Minibinder design against a Rhizobiaceae DUF4376 protein

The target is a DUF4376 domain-containing protein from Rhizobiaceae, or possibly one domain of it. Its site is a mostly helical surface where acidic and hydrophobic side chains lie together. All structures and outcomes here are computed, so any change in binding is a prediction rather than a measurement.

Target sequence: MDISKLVNSEDLFELNLAGPDTDELVGIRFMIRSAESDAVKRVVRQHSDKFLASRKKKLTASKVEAEYLDKAAASVASWDWGDHNWKGEKPECTFEKAREVLEEAAWIYDQVATASEDRANFTKSLAKGSAKP

Starting binder, 81 residues: RRRRRRRRRRLRRIAVRFMGRFFPDASEEERRRRFDALLDIAASPDGLDAVRRRLRKRDPGIDETDFIRLRALLAYLLEDA

Backbone model:
């Protein structure tokens, strides 16, 4: 395996959602970007730029919450709701809809944010690397 | 009111996750314990200044923006205690 490619922050991780307060999978699948991917970094940088441009250099809890929700929403590349719906439909995976889901469903937010921030989810296996053509 | 309790839970979860900025090698459970300890310090007479001093003693190069975020989370959670 080429060690320089052991971690690729632009790879997507397949998150199979567990239900609230259980390890049982519900049949919903999210494709997750790493928190270190360009798409997520861009959103984080936008929040930092707004803070640095502000005169008072103050943050409220609401602004920190918005930053974290935006960061997590940016990490959602696509989804498949399986047999389930969100508010009566299978919504298109847009930043706005992802943000809505993560804001309203803390049990989804926790899994998405954890998956995006875990570098192991974006690291290729050393034992079964690309040694084969 | 149900929105307020849900928001407090979400903000506490964010705060625990944010502790990874200060304690990158700690497990999630240890990050929770460390956040609770900082919350106790923030509730003391020395308040948020004592939190800043404790974190800077461990890591003098702490990003000031990270502390400002932490301060906002602590202040919110203290006001509704």
């Amino acid at each position: 395996m080429d060690i320089s490619k052991l971690v690729n922050s632009e790879d997507l991780f397949e998150l199979n959602l567990a239900g609230p307060d259980t390890d049982e999978l519900v049949g919903i699948r999210f494709m997750i970007r790493s928190a270190e991917s360009d798409a997520v970094k861009r959103v984080v940088r936008q929040h930092s730029d707004k803070f640095l441009a502000s005169r008072k250099k103050k943050l409220t809890a609401s602004k920190v919450e918005a930053e974290y929700l935006d960061k997590a929403a940016a990490s959602v590349a696509s989804w498949d709701w399986g047999d389930h719906n969100w508010k009566g439909e299978k919504p298109e995976c847009t930043f706005e809809k992802a943000r809505e889901v993560l804001e309203e469903a803390a049990w989804i937010y926790d899994q998405v944010a954890t998956a995006s921030e875990d570098r192991a989810n974006f690291t290729k296996s050393l034992a079964k690397g690309s040694a084969k053509p | 009111r149900r929105r307020r309790r849900r928001r407090r839970r979400r903000l506490r979860r964010i705060a625990v996750r944010f502790m990874g900025r200060f304690f990158p090698d700690a497990s999630e459970e240890e990050r929770r314990r460390r956040f609770d300890a900082l919350l106790d310090i923030a509730a003391s007479p020395d308040g948020l200044d004592a939190v800043r001093r404790r974190l800077r003693k461990r890591d003098p190069g702490i990003d000031e923006t990270d502390f400002i975020r932490l301060r906002a989370l602590l202040a919110y959670l203290l006001e509704d205690a």

Binder helix 1 sets arginines against the target's E65, D110 and E117, while helix 4 lies along the target's F51, L59 and V64. Mutations are always in the binder, and each trial is compared with the baseline, the best design so far.

Trial 1 makes L11I in helix 1 and I68A in helix 4, and is far superior by the score. I11 keeps the leucine's packing against target A61 and E65, while the smaller A68 keeps target L59 but loses F51. The contacts do not explain the gain, and neither mutation can take sole credit. Both enter the baseline.

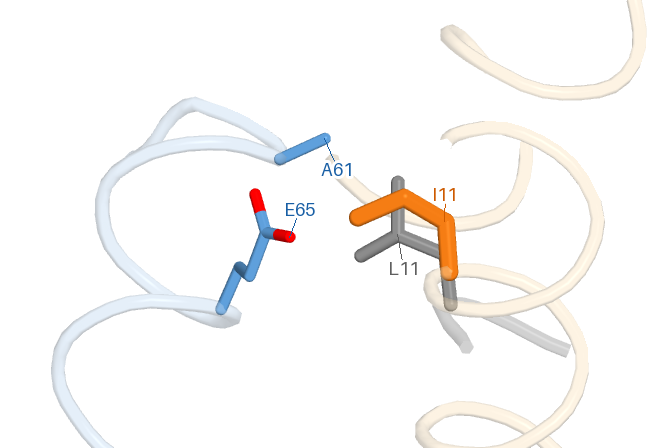
L11I beside target A61 and E65, with the old side chain gray, the new one orange and target residues blue. Only one of the repeated predictions is pictured each time, with dashes for its possible hydrogen bonds; only those that persist from model to model count as bonds in the text.

Trial 2, R17F with D80N, is inferior by the score. Binder R17 in helix 1 forms salt bridges with target D110 and E117, hydrogen-bonds to T114 and the D110 backbone, and packs against Y68, A113 and E117. The phenylalanine keeps only A113. Binder position 80 has no steady target contact either way, so the lost polar network is the likelier cause.

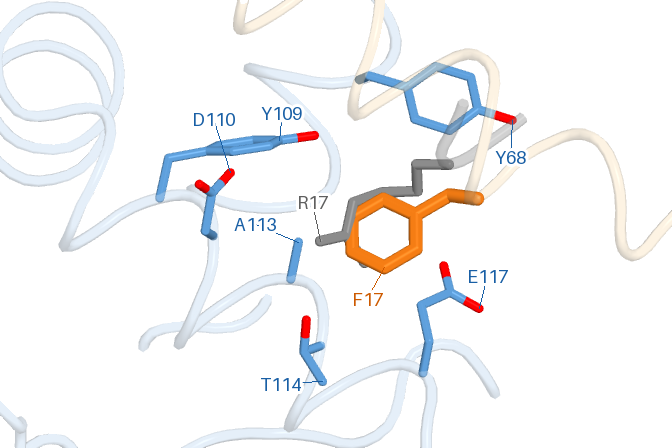
R17F with target Y68, D110, A113, T114 and E117.

Trial 3 makes R69K in helix 4, which proves superior by the score and is carried forward. Like the arginine, the lysine lays its carbon chain against target L59 and V64 and pairs its charge with E67. Binder L73 also gains target A61, so the slimmer side chain may let the helix settle more closely.

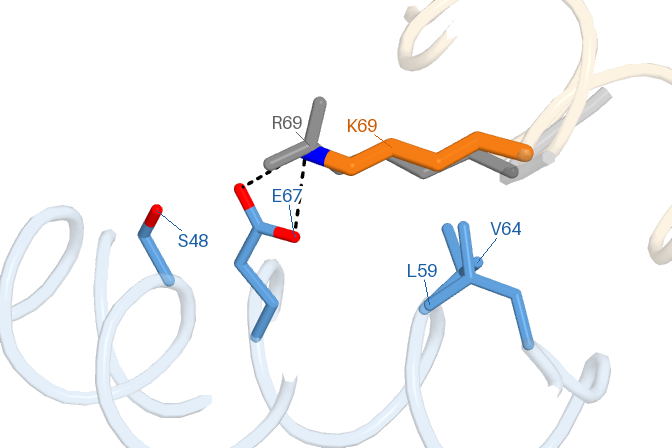
R69K with target L59, V64 and E67.

In trial 4, R10K and A72K give a design far inferior by the score. In the baseline, binder R10 in helix 1 pairs with target E65 and touches target L69, and binder A72 in helix 4 rests against target T60. The variant cannot be placed reliably on the target, so its contacts are unknown. A lysine may crowd the alanine's place, but either mutation could be responsible.

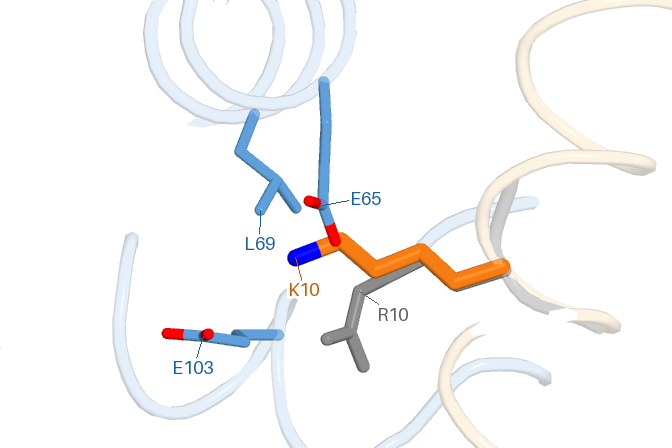
R10K near target E65, L69 and E103, with the variant overlaid on the earlier design's pose.

Trial 5 combines D46G with the reversal K69R and is inferior by the score. Binder position 46 is in a loop with no lasting target contact, and the arginine meets the same target L59, V64 and E67 as the lysine. The result agrees with trial 3 in favoring lysine, although the glycine may contribute.

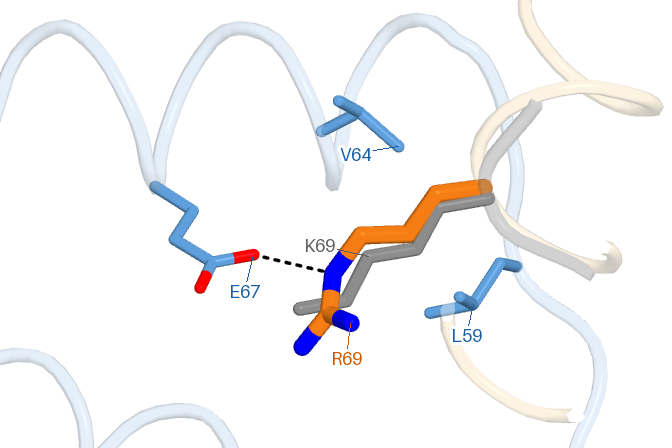
K69R with target L59, V64 and E67.

With E29A, trial 6 is about level by the score, and the baseline stays. Neither side chain at this helix 2 position keeps contact with the target, which fits the lack of effect.

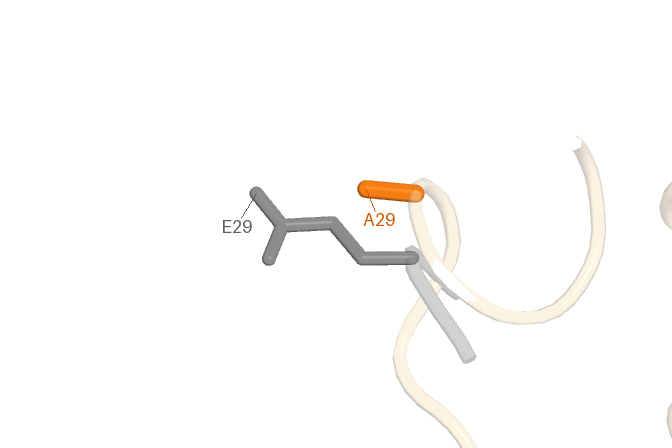
E29A, with no target residue close enough to draw.

Trial 7 makes D66S in helix 4 and comes out inferior by the score. Neither aspartate nor serine steadily touches the target, so the interface contacts offer no explanation.

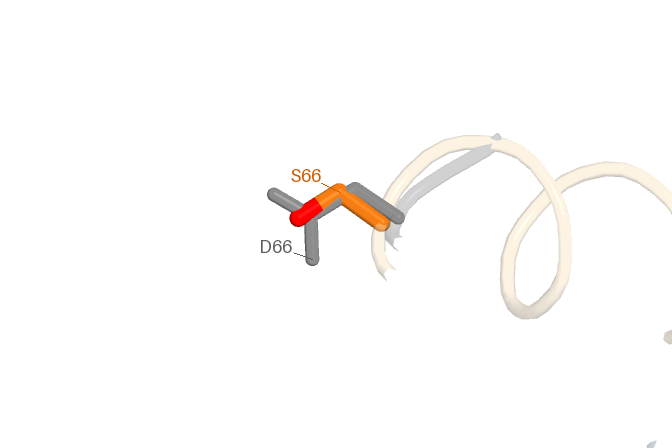
D66S, with no target residue within drawing range.

R13K, in trial 8, is inferior by the score. The lysine preserves this helix 1 position's salt bridge with target D110 but loses the arginine's packing against A106 and D110. Charge alone seems insufficient, and the broad, flat end of arginine may cover this surface better.

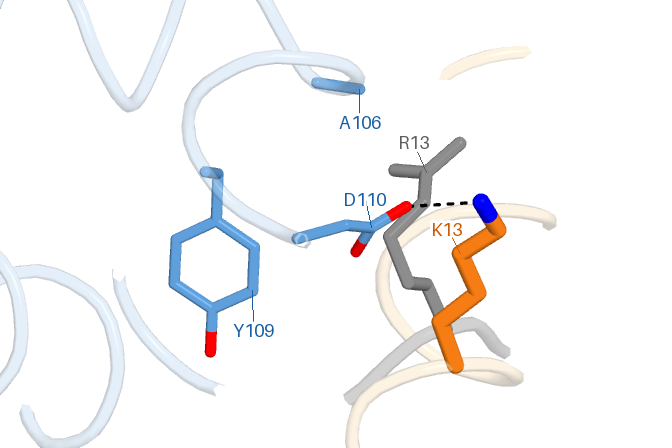
R13K with target A106, Y109 and D110.

Trial 9 pairs R13Q with Y76E, and the result is far inferior by the score. The neutral glutamine gives up the salt bridge and only grazes target A106, Y109 and D110. In helix 4, E76 still touches target A61, but puts a charge where an aromatic ring lay, and binder L73 loses its own contact with A61. Both mutations plausibly cost something.

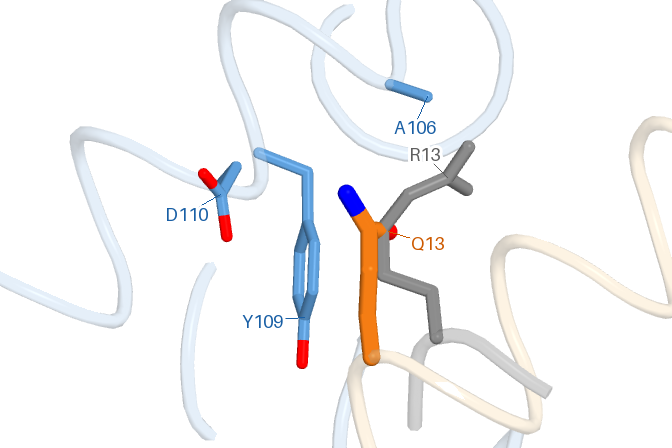
R13Q with target A106, Y109 and D110.

Trial 10, R21P with R32A, is far inferior by the score. Binder R21 only brushes target Y68, and P21 has no steady contact, nor does either residue at binder position 32 in helix 2. Binder R17, however, loses its packing against target Y68 and E117. Proline lacks the backbone hydrogen that a helix uses and may distort helix 1, though its effect is not isolated.

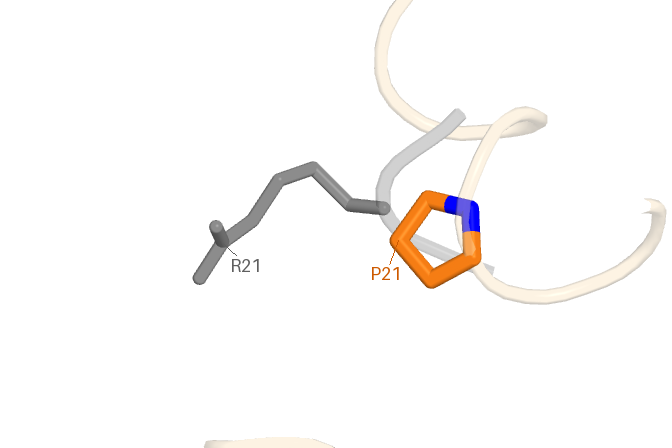
R21P, with the old binder overlaid on the new pose and no target residue near enough to draw.

Trial 11 makes I11N and R17Y, giving a design far inferior by the score. The polar N11 scarcely reaches target A61 and E65, where isoleucine packed. Y17 keeps hydrogen bonds to target T114 and the D110 backbone and packs against A113 and T114, but forms neither salt bridge. Lost hydrophobic packing and lost charge pairing may both matter.

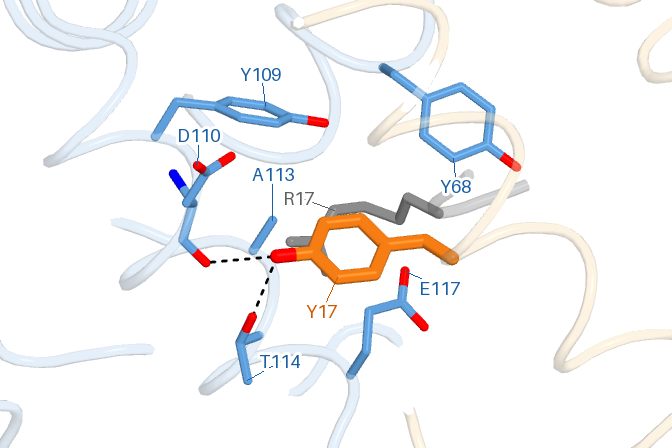
R17Y with target Y68, D110, A113, T114 and E117.

In trial 12, R17F alone is far inferior by the score. The ring packs against target Y68, A113, T114 and E117 but offers none of the arginine's salt bridges or hydrogen bonds. On this baseline, packing apparently cannot replace them.

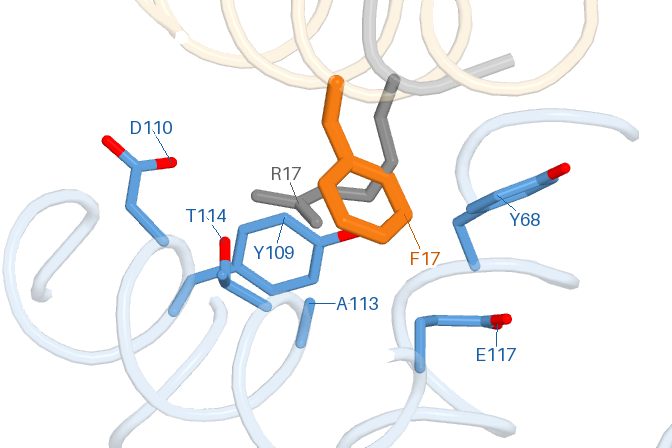
R17F with target Y68, A113, T114 and E117.

Trial 13 introduces F18V in helix 1 and T65F in helix 4, and is superior by the score. V18 still packs against target Y68. Where the threonine just skimmed target L59, F65 lies against H47, S48, F51, L59 and E67, and binder A68 now reaches F51 too. The ring filling this partly hydrophobic patch is the likely source of the gain, though it is not tested alone. Both mutations join the baseline.

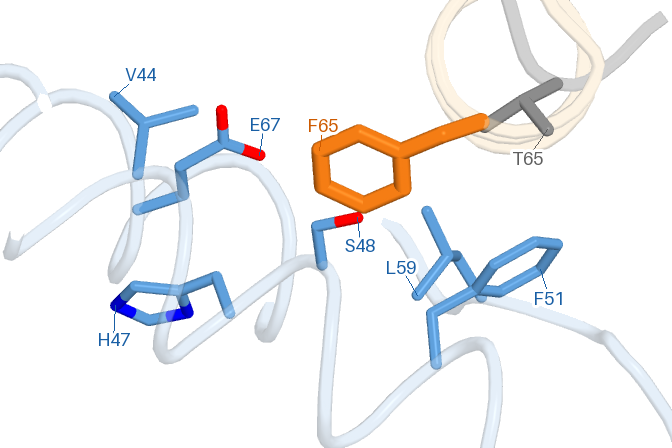
T65F with target H47, S48, F51, L59 and E67.

Trial 14, F65W with L73V, is inferior by the score. The tryptophan meets the same five target residues as the phenylalanine, so its bulk adds no partner. In helix 4, the shorter V73 keeps target V64 but loses A61. Either a poorer ring fit or the lost reach could account for the drop.

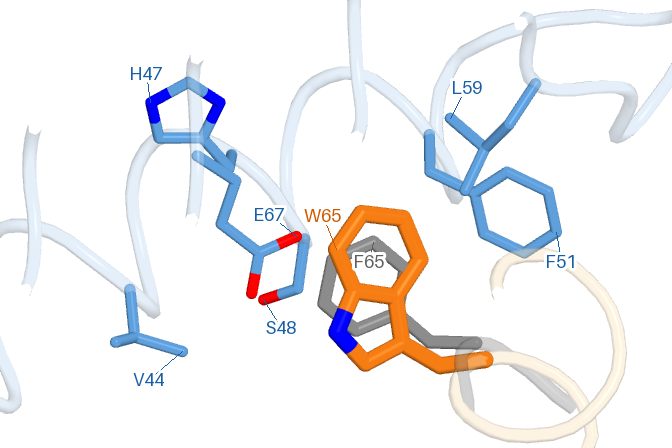
F65W with target H47, S48, F51, L59 and E67.

F65H, in trial 15, is inferior by the score. The histidine retains only target S48 and F51, and binder K69 loses its packing against target E67. A smaller, more polar ring appears to fill this patch less well.

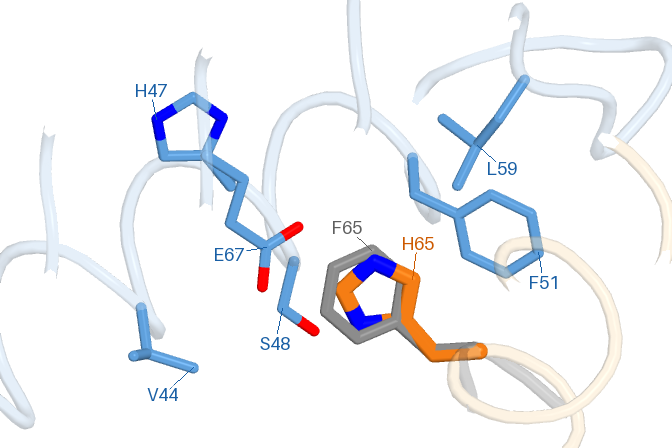
F65H with target H47, S48, F51, L59 and E67.

Trial 16 combines R17F and E29A and is roughly unchanged by the score, so neither is kept. F17 packs against target Y68, Y109, A113 and T114 without the arginine's polar bonds, and A29 has no steady target contact. The contrast with trial 12 is not settled by the contacts. The improved baseline may depend less on R17, or E29A may compensate.

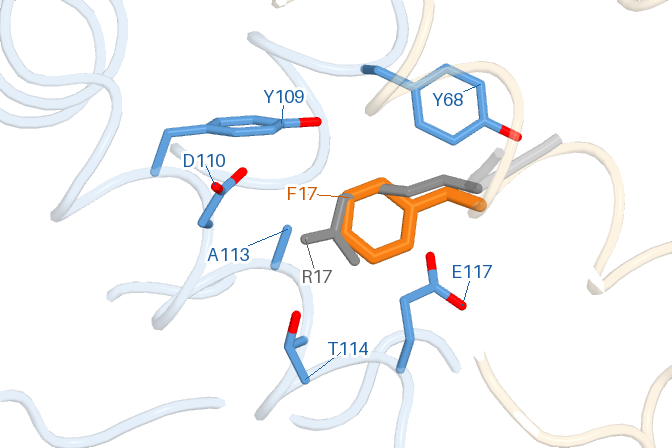
R17F with target Y68, Y109, A113 and T114.

The best design is that of trial 13, carrying L11I, F18V, T65F, I68A and R69K. It is far superior to the start by the score, and its interface is predicted with confidence.

Final sequence: RRRRRRRRRRIRRIAVRVMGRFFPDASEEERRRRFDALLDIAASPDGLDAVRRRLRKRDPGIDEFDFAKLRALLAYLLEDA

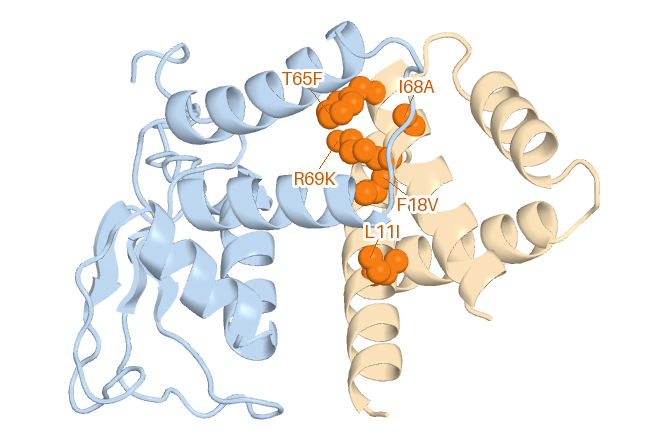
The final complex, with the target pale blue, the binder pale orange and side chains that differ from the start as orange spheres.

The predictions favor a binder whose helix 1 brings positive charge to the target's acidic residues: R7 and R10 at E65, R13 at D110, and R17 at D110 and E117. Arginine is preferred to lysine at binder position 13. It is also the safer choice at 17, where aromatic replacements at best break even. Between these charges, the hydrophobic I11, I14 and V18 cover target E65 and Y68.

On helix 4, the predictions favor phenylalanine at binder position 65 against target F51 and L59, with a small alanine nearby at 68, and lysine at 69 to lie across target L59 and V64 and pair with E67. Binder A72, L73 and Y76 complete the packing along target L59, T60, A61 and V64.

The predictions argue against histidine at binder position 65 and serine at 66, even though the latter makes no steady target contact. Proline at 21, polar or charged residues at 11, 72 and 76, lysine at 10, glutamine at 13, tryptophan at 65 and valine at 73 also look best avoided, although each was tried only alongside another mutation.